# Minibinder replacements on a histidine kinase surface

The binder covers a helical surface with small and nonpolar side chains in the middle and charged ones toward one end. It belongs to a signal transduction histidine kinase dimerisation/phosphoacceptor domain-containing protein from a Chloroflexota bacterium, possibly shown as a single domain. All structures and outcomes here are model predictions, untested by experiment.

Target: MSNEPLDLDALTETMRELYDGEGLHWMEKLLHTHVGGPVTALFTQVEIIQRALDRKPEMVPEEVASLKDNVRLASDNIRKIVRALAAATRPPDEE

Starting 66-residue binder: GKREFLLSFFEANADGLRLTSRDYARIARAIADPGASVAEIRRLFEAAGDSEQIRQMIRLVELVLN

Predicted complex (target, then binder):
């Protein structure tokens, strides 16, 4: 269940039903900048490591260390976005 | 070959780079062109942006073609 790919058409319809376009545009930019882009960089870096195993094996240990840091950064971004969404659904407590 | 792999990888991951249609077409054409140098491909990526994902794509191109 959790391993299945997201259904893009269903997701798009749900987003249109729940959110206005200005909020969606802002969220698209946020997710591209802090999730989509970094994940693309990770995929590319894994490909670099795979090719380096043959052609420049001496670079691999440092590249793996860099990959771990970059995964940590992307994971931190996702966690912050989820925490912000959760916090925004609660009314602020006063008095 | 190498350029066919790079083109396929670039096309599959281009959404994450947030390229204009012009930059996408220029980069794809240069990757596919055996006469285009690594330096030319790098310049096209650099003109398109300064993100980490762009920098990693340049590194991949250099590793594969050099």

Replacements are always in the binder, and each candidate is compared with the parent sequence, the best design so far.

## R18Q and V64R

Q: What follows from R18Q in a loop and V64R in helix 4?

A: Predicted affinity decreases. Gln18 touches target His32 without Arg18's hydrogen bond. Arg64 loses Val64's backbone hydrogen bond to target Arg55 and brings positive charge beside target Arg51. Repulsion is plausible, but neither replacement is isolated.

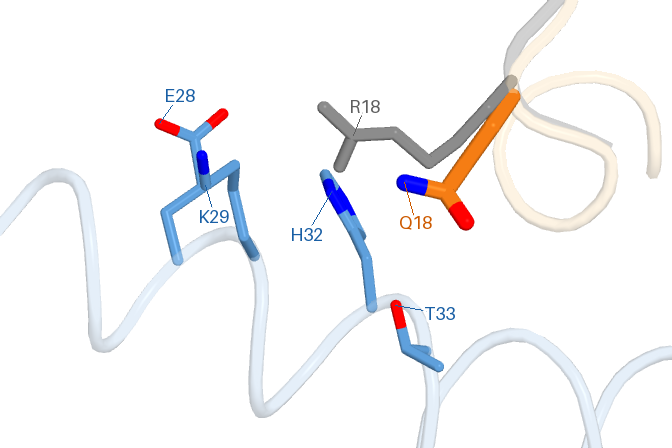
R18Q near target His32, with the old side chain gray, the new one orange and target residues blue. These views use one predicted model apiece and draw its polar contacts as dashes; only those that persist from model to model count as bonds in the text.

## R18G

Q: How does R18G fare alone?

A: Predicted affinity holds steady, and the parent stays. Gly18 only grazes target His32, suggesting that Arg18's hydrogen bond and packing are dispensable.

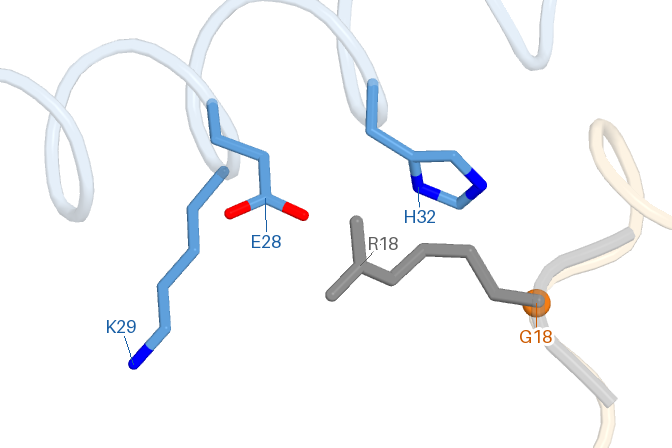
R18G near target Glu28, Lys29 and His32.

## R59K, L60F and L63I

Q: What do R59K, L60F and L63I do in helix 4?

A: Predicted affinity decreases sharply, and the binder cannot be placed reliably. All three original residues touch target Ile48, with Leu60 also against Thr44 and Glu47. The new shapes may fit poorly, though individual effects are unknown.

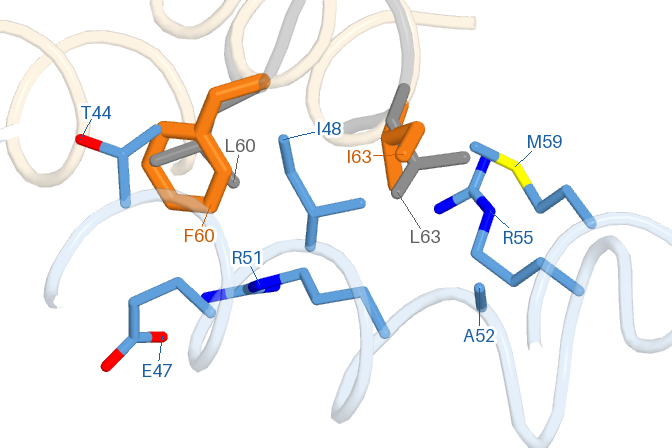
L60F and L63I near target Thr44, Ile48 and Arg51.

## F9L, Q56L and L63V

Q: What about F9L in helix 1 with Q56L and L63V in helix 4?

A: There is a large decrease in predicted affinity, with no dependable binding arrangement. In the parent, Phe9 and Gln56 meet target Thr44, and Leu63 meets target Ile48 and Arg51. Shorter side chains might leave gaps.

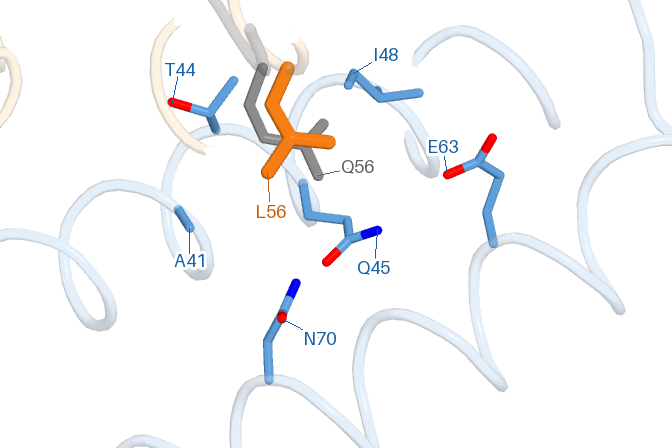
Q56L near target Ala41, Thr44 and Gln45.

## R59K

Q: What does R59K do by itself?

A: It decreases predicted affinity. Like arginine, Lys59 lies against target Ile48 and forms a salt bridge with Glu63. Binder Gln53 trades contact with target Thr40 for a hydrogen bond to the Gly37 backbone, and binder Gln56 reaches Ile48. These shifts do not clearly explain the decrease.

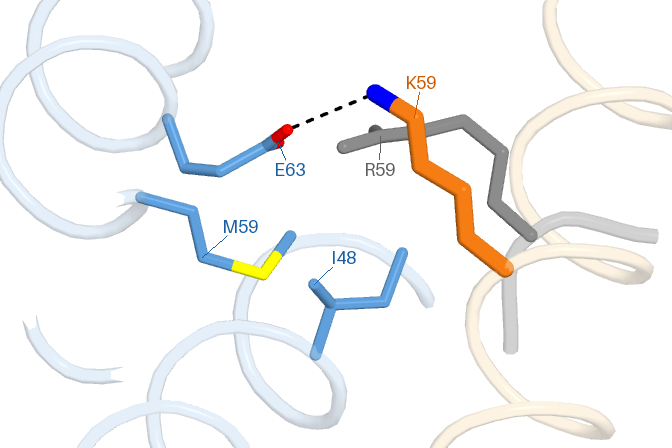
R59K near target Ile48, Met59 and Glu63.

## R59H

Q: How does R59H compare with the parent?

A: Predicted affinity decreases steeply, and the binder's placement becomes uncertain. Shorter and mostly uncharged, histidine probably cannot both cover target Ile48 and pair with Glu63, as arginine and lysine do.

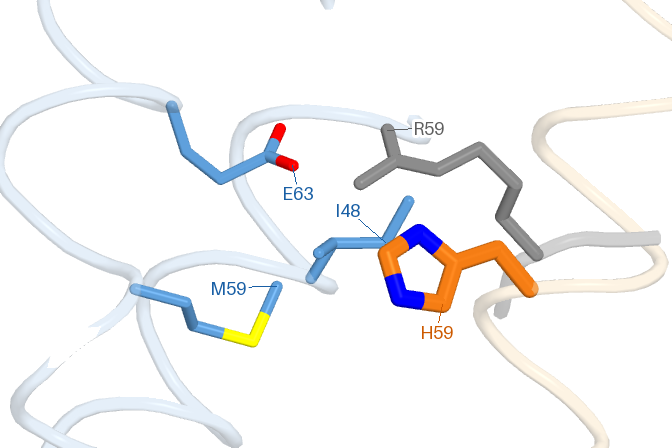
R59H near target Ile48, Met59 and Glu63.

## F5A, Q53L and N66G

Q: What results from F5A in helix 1, Q53L in helix 4 and N66G at the C-terminus?

A: A decrease in predicted affinity, without a trustworthy model of the complex. Originally, Phe5 covers target Glu47 and Arg51, Gln53 covers target Gly37, Thr40 and Ala41, and Asn66 has a backbone hydrogen bond to target Arg55. Losing the ring may matter, but the effects cannot be separated.

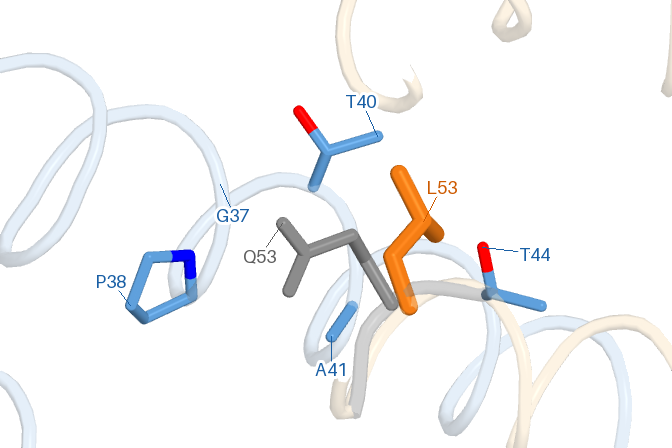
Q53L near target Gly37, Thr40 and Ala41.

## F9H and Q56M

Q: What happens with F9H in helix 1 and Q56M in helix 4?

A: Predicted affinity increases, and this candidate becomes the parent. Phe9 rested against target Thr44 and Glu47, whereas His9 touches Phe43 and Thr44 and hydrogen-bonds to the latter. Met56 keeps glutamine's contacts with target Ala41, Thr44 and Gln45 using a less polar chain. Either could help, despite binder Arg18 losing its hydrogen bond to target His32.

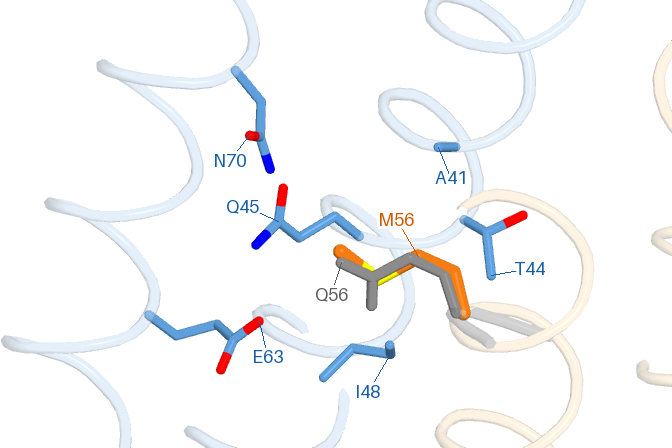
Q56M near target Ala41, Thr44 and Gln45.

## L17N and L63Q

Q: How do L17N in helix 1 and L63Q in helix 4 fare?

A: Together they decrease predicted affinity. Position 17 only brushes target Thr40 either way. Gln63 hydrogen-bonds to the target's Ile48 backbone but loses leucine's contact with Ala52, and binder positions 63 and 64 lose their backbone hydrogen bonds to target Arg55. This pocket may prefer a nonpolar occupant, although L17N could contribute.

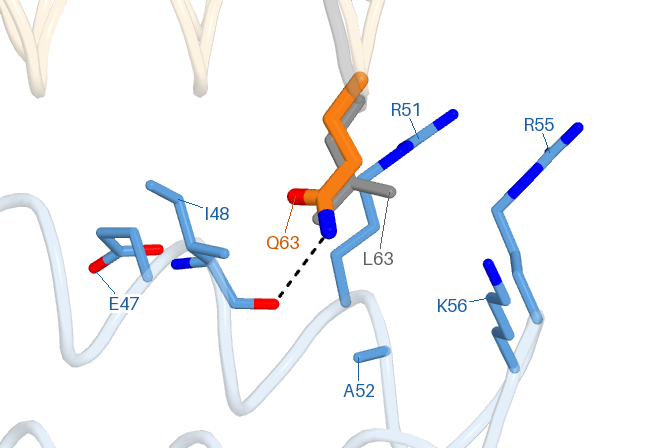
L63Q near target Ile48, Arg51, Ala52 and Arg55.

## D15E

Q: What is the effect of D15E in helix 1?

A: Predicted affinity is essentially unchanged, so Asp15 stays. Aspartate skims target His32, and glutamate makes no lasting contact. Binder His9 also loses touch with target Phe43, apparently at little cost.

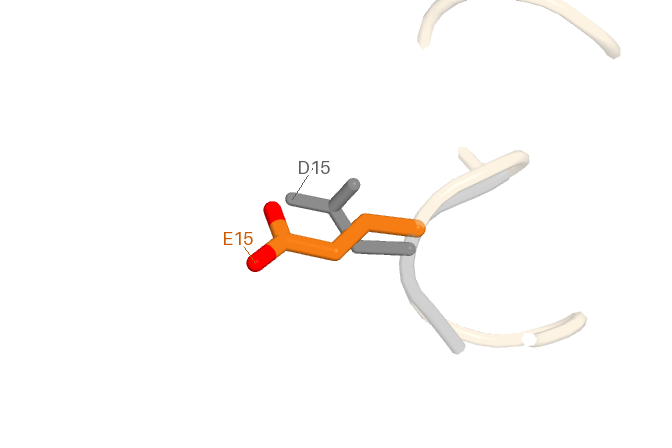
D15E, with no target residue near enough to draw.

## K2D

Q: What comes of K2D in helix 1?

A: An increase in predicted affinity makes this the new parent. Lys2 held positive charge near target Arg55, while Asp2 forms salt bridges with target Arg51 and Arg55. Turning repulsion into attraction likely outweighs the loss of binder Asn66's backbone hydrogen bond to Arg55.

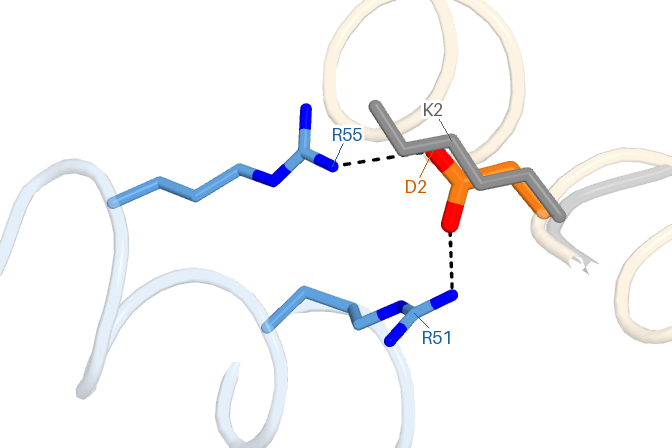
K2D near target Arg51 and Arg55.

## R59K

Q: What does R59K do in the current parent?

A: Predicted affinity hardly moves, and Arg59 is retained. Lysine again preserves the contact with target Ile48 and the salt bridge to Glu63, while binder Leu63 loses its backbone hydrogen bond to target Arg55. Lysine's cost seems to depend on the surrounding sequence.

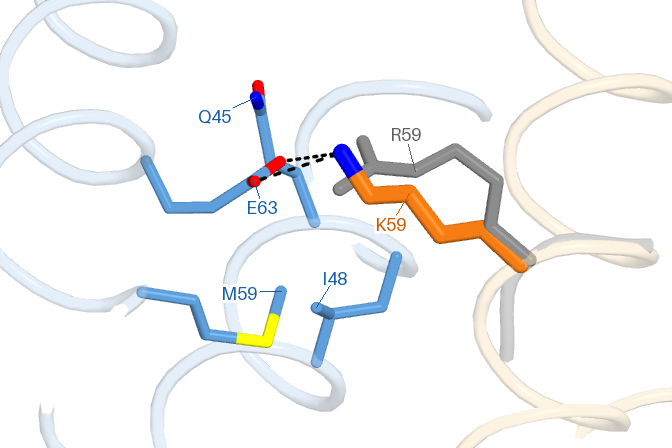
R59K near target Gln45, Ile48 and Glu63.

## F5Y and L63F

Q: How do F5Y in helix 1 and L63F in helix 4 compare?

A: They leave predicted affinity about level and are not kept. Tyr5 adds a hydrogen bond to target Glu47, and Phe63 leaves target Ile48 while reaching Arg55 and Met59. Target Arg55 loses its bonds to binder Asp2 and Val64 but regains one to Asn66. Gains and losses may cancel.

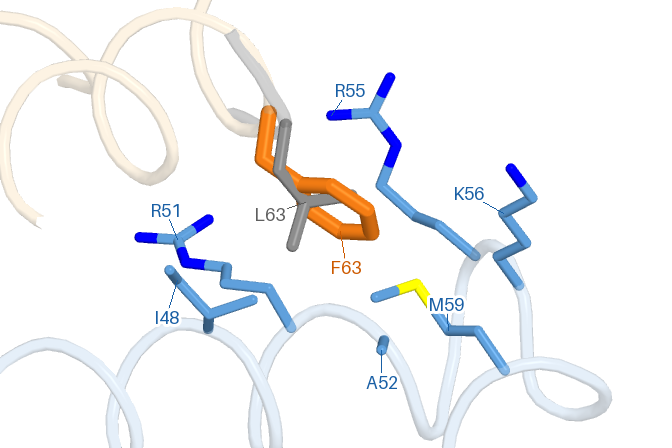
L63F near target Ile48, Arg55 and Met59.

## M57L

Q: What follows from M57L in helix 4?

A: Predicted affinity decreases. Met57 lightly touches target Thr40 and Thr44, while Leu57 sits more firmly against Thr44. The contacts do not explain the loss, though branched leucine may fit less easily than flexible methionine.

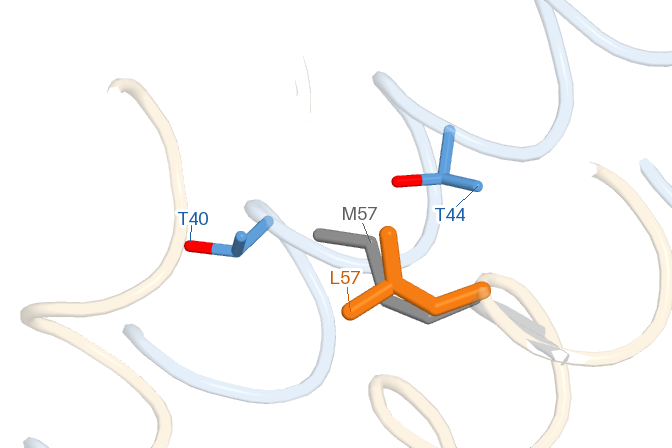
M57L near target Thr40 and Thr44.

## F10L, R18G and F45L

Q: What do F10L in helix 1, R18G in the loop and F45L in helix 3 do?

A: They increase predicted affinity and all pass into the parent. Positions 10 and 45 make no persistent target contact before or after. Gly18 gives up most of arginine's contact with target His32, and binder Leu17 settles against target Thr40. Repacking within the binder is possible, but no single replacement can be credited.

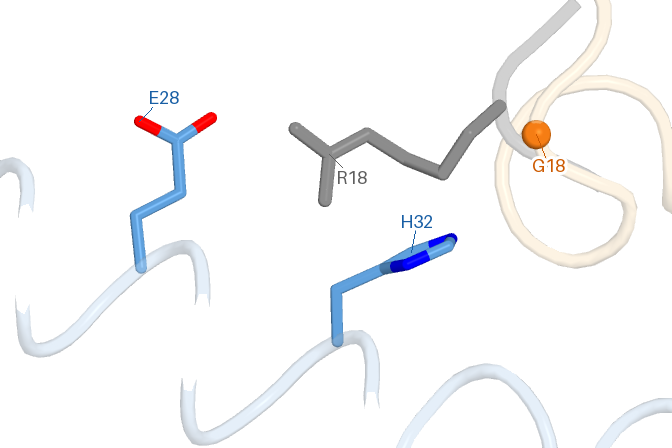
R18G near target Glu28 and His32.

## F5L and L63F

Q: What happens with F5L in helix 1 and L63F in helix 4?

A: Predicted affinity stays much the same, as does the parent. Leu5 keeps the contacts with target Glu47 and Arg51, so a ring seems optional. Phe63 exchanges target Ile48 and the backbone hydrogen bond to Arg55 for packing against Arg55, Lys56 and Met59. Binder Val64 loses contact with target Arg51.

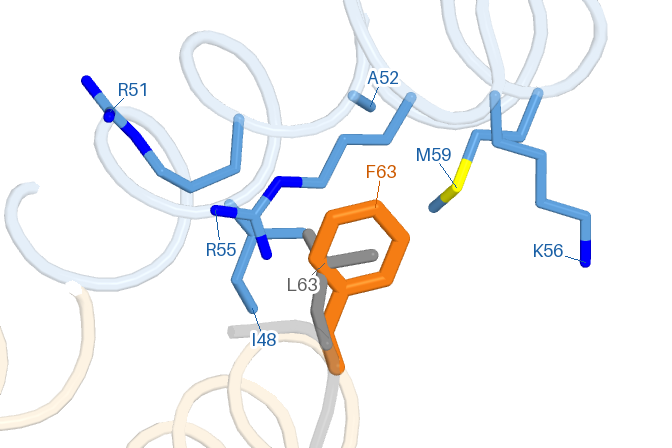
L63F near target Arg51, Arg55, Lys56 and Met59.

## The final design

The best design carries K2D, F9H, F10L, R18G, F45L and Q56M. Its interface is confidently modelled, and its predicted affinity is far above the starting binder's.

Final sequence: GDREFLLSHLEANADGLGLTSRDYARIARAIADPGASVAEIRRLLEAAGDSEQIRMMIRLVELVLN

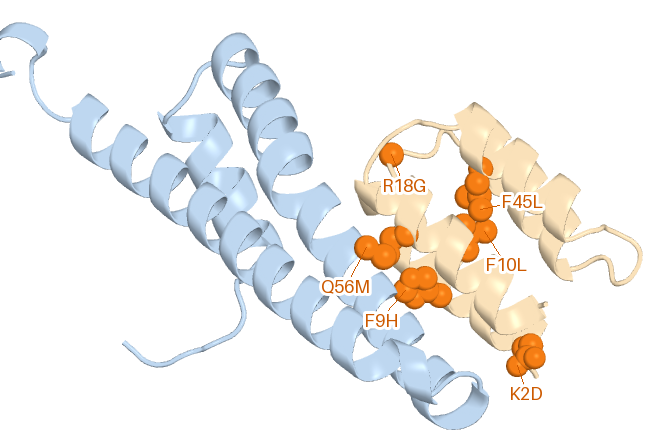
The final complex, with the target pale blue, the binder pale orange and side chains that differ from the start as orange spheres.

## What this target wants from a binder

The predictions favor an interface carried by binder helices 1 and 4, with complementary charges: an acid at position 2 facing target Arg55, and a long positive side chain at 59, preferably arginine, crossing target Ile48 to Glu63.

Around target Thr44, they favor the pairing of hydrogen-bonding His9 and nonpolar Met56, with Gln53 and Met57 retained nearby. Binder Leu60, Leu63 and Val64 supply nonpolar cover across target Ile48 and Arg51. Position 5 appears to accept various sizable hydrophobic side chains, and 63 accepts phenylalanine in the combinations tried. Position 18 needs no side chain.

The predictions argue against positive charge facing target Arg51 and Arg55, histidine at binder position 59 and leucine at 57. Less certainly, since other replacements accompanied them, they disfavor alanine at 5, phenylalanine at 60, and polar or beta-branched residues at 63.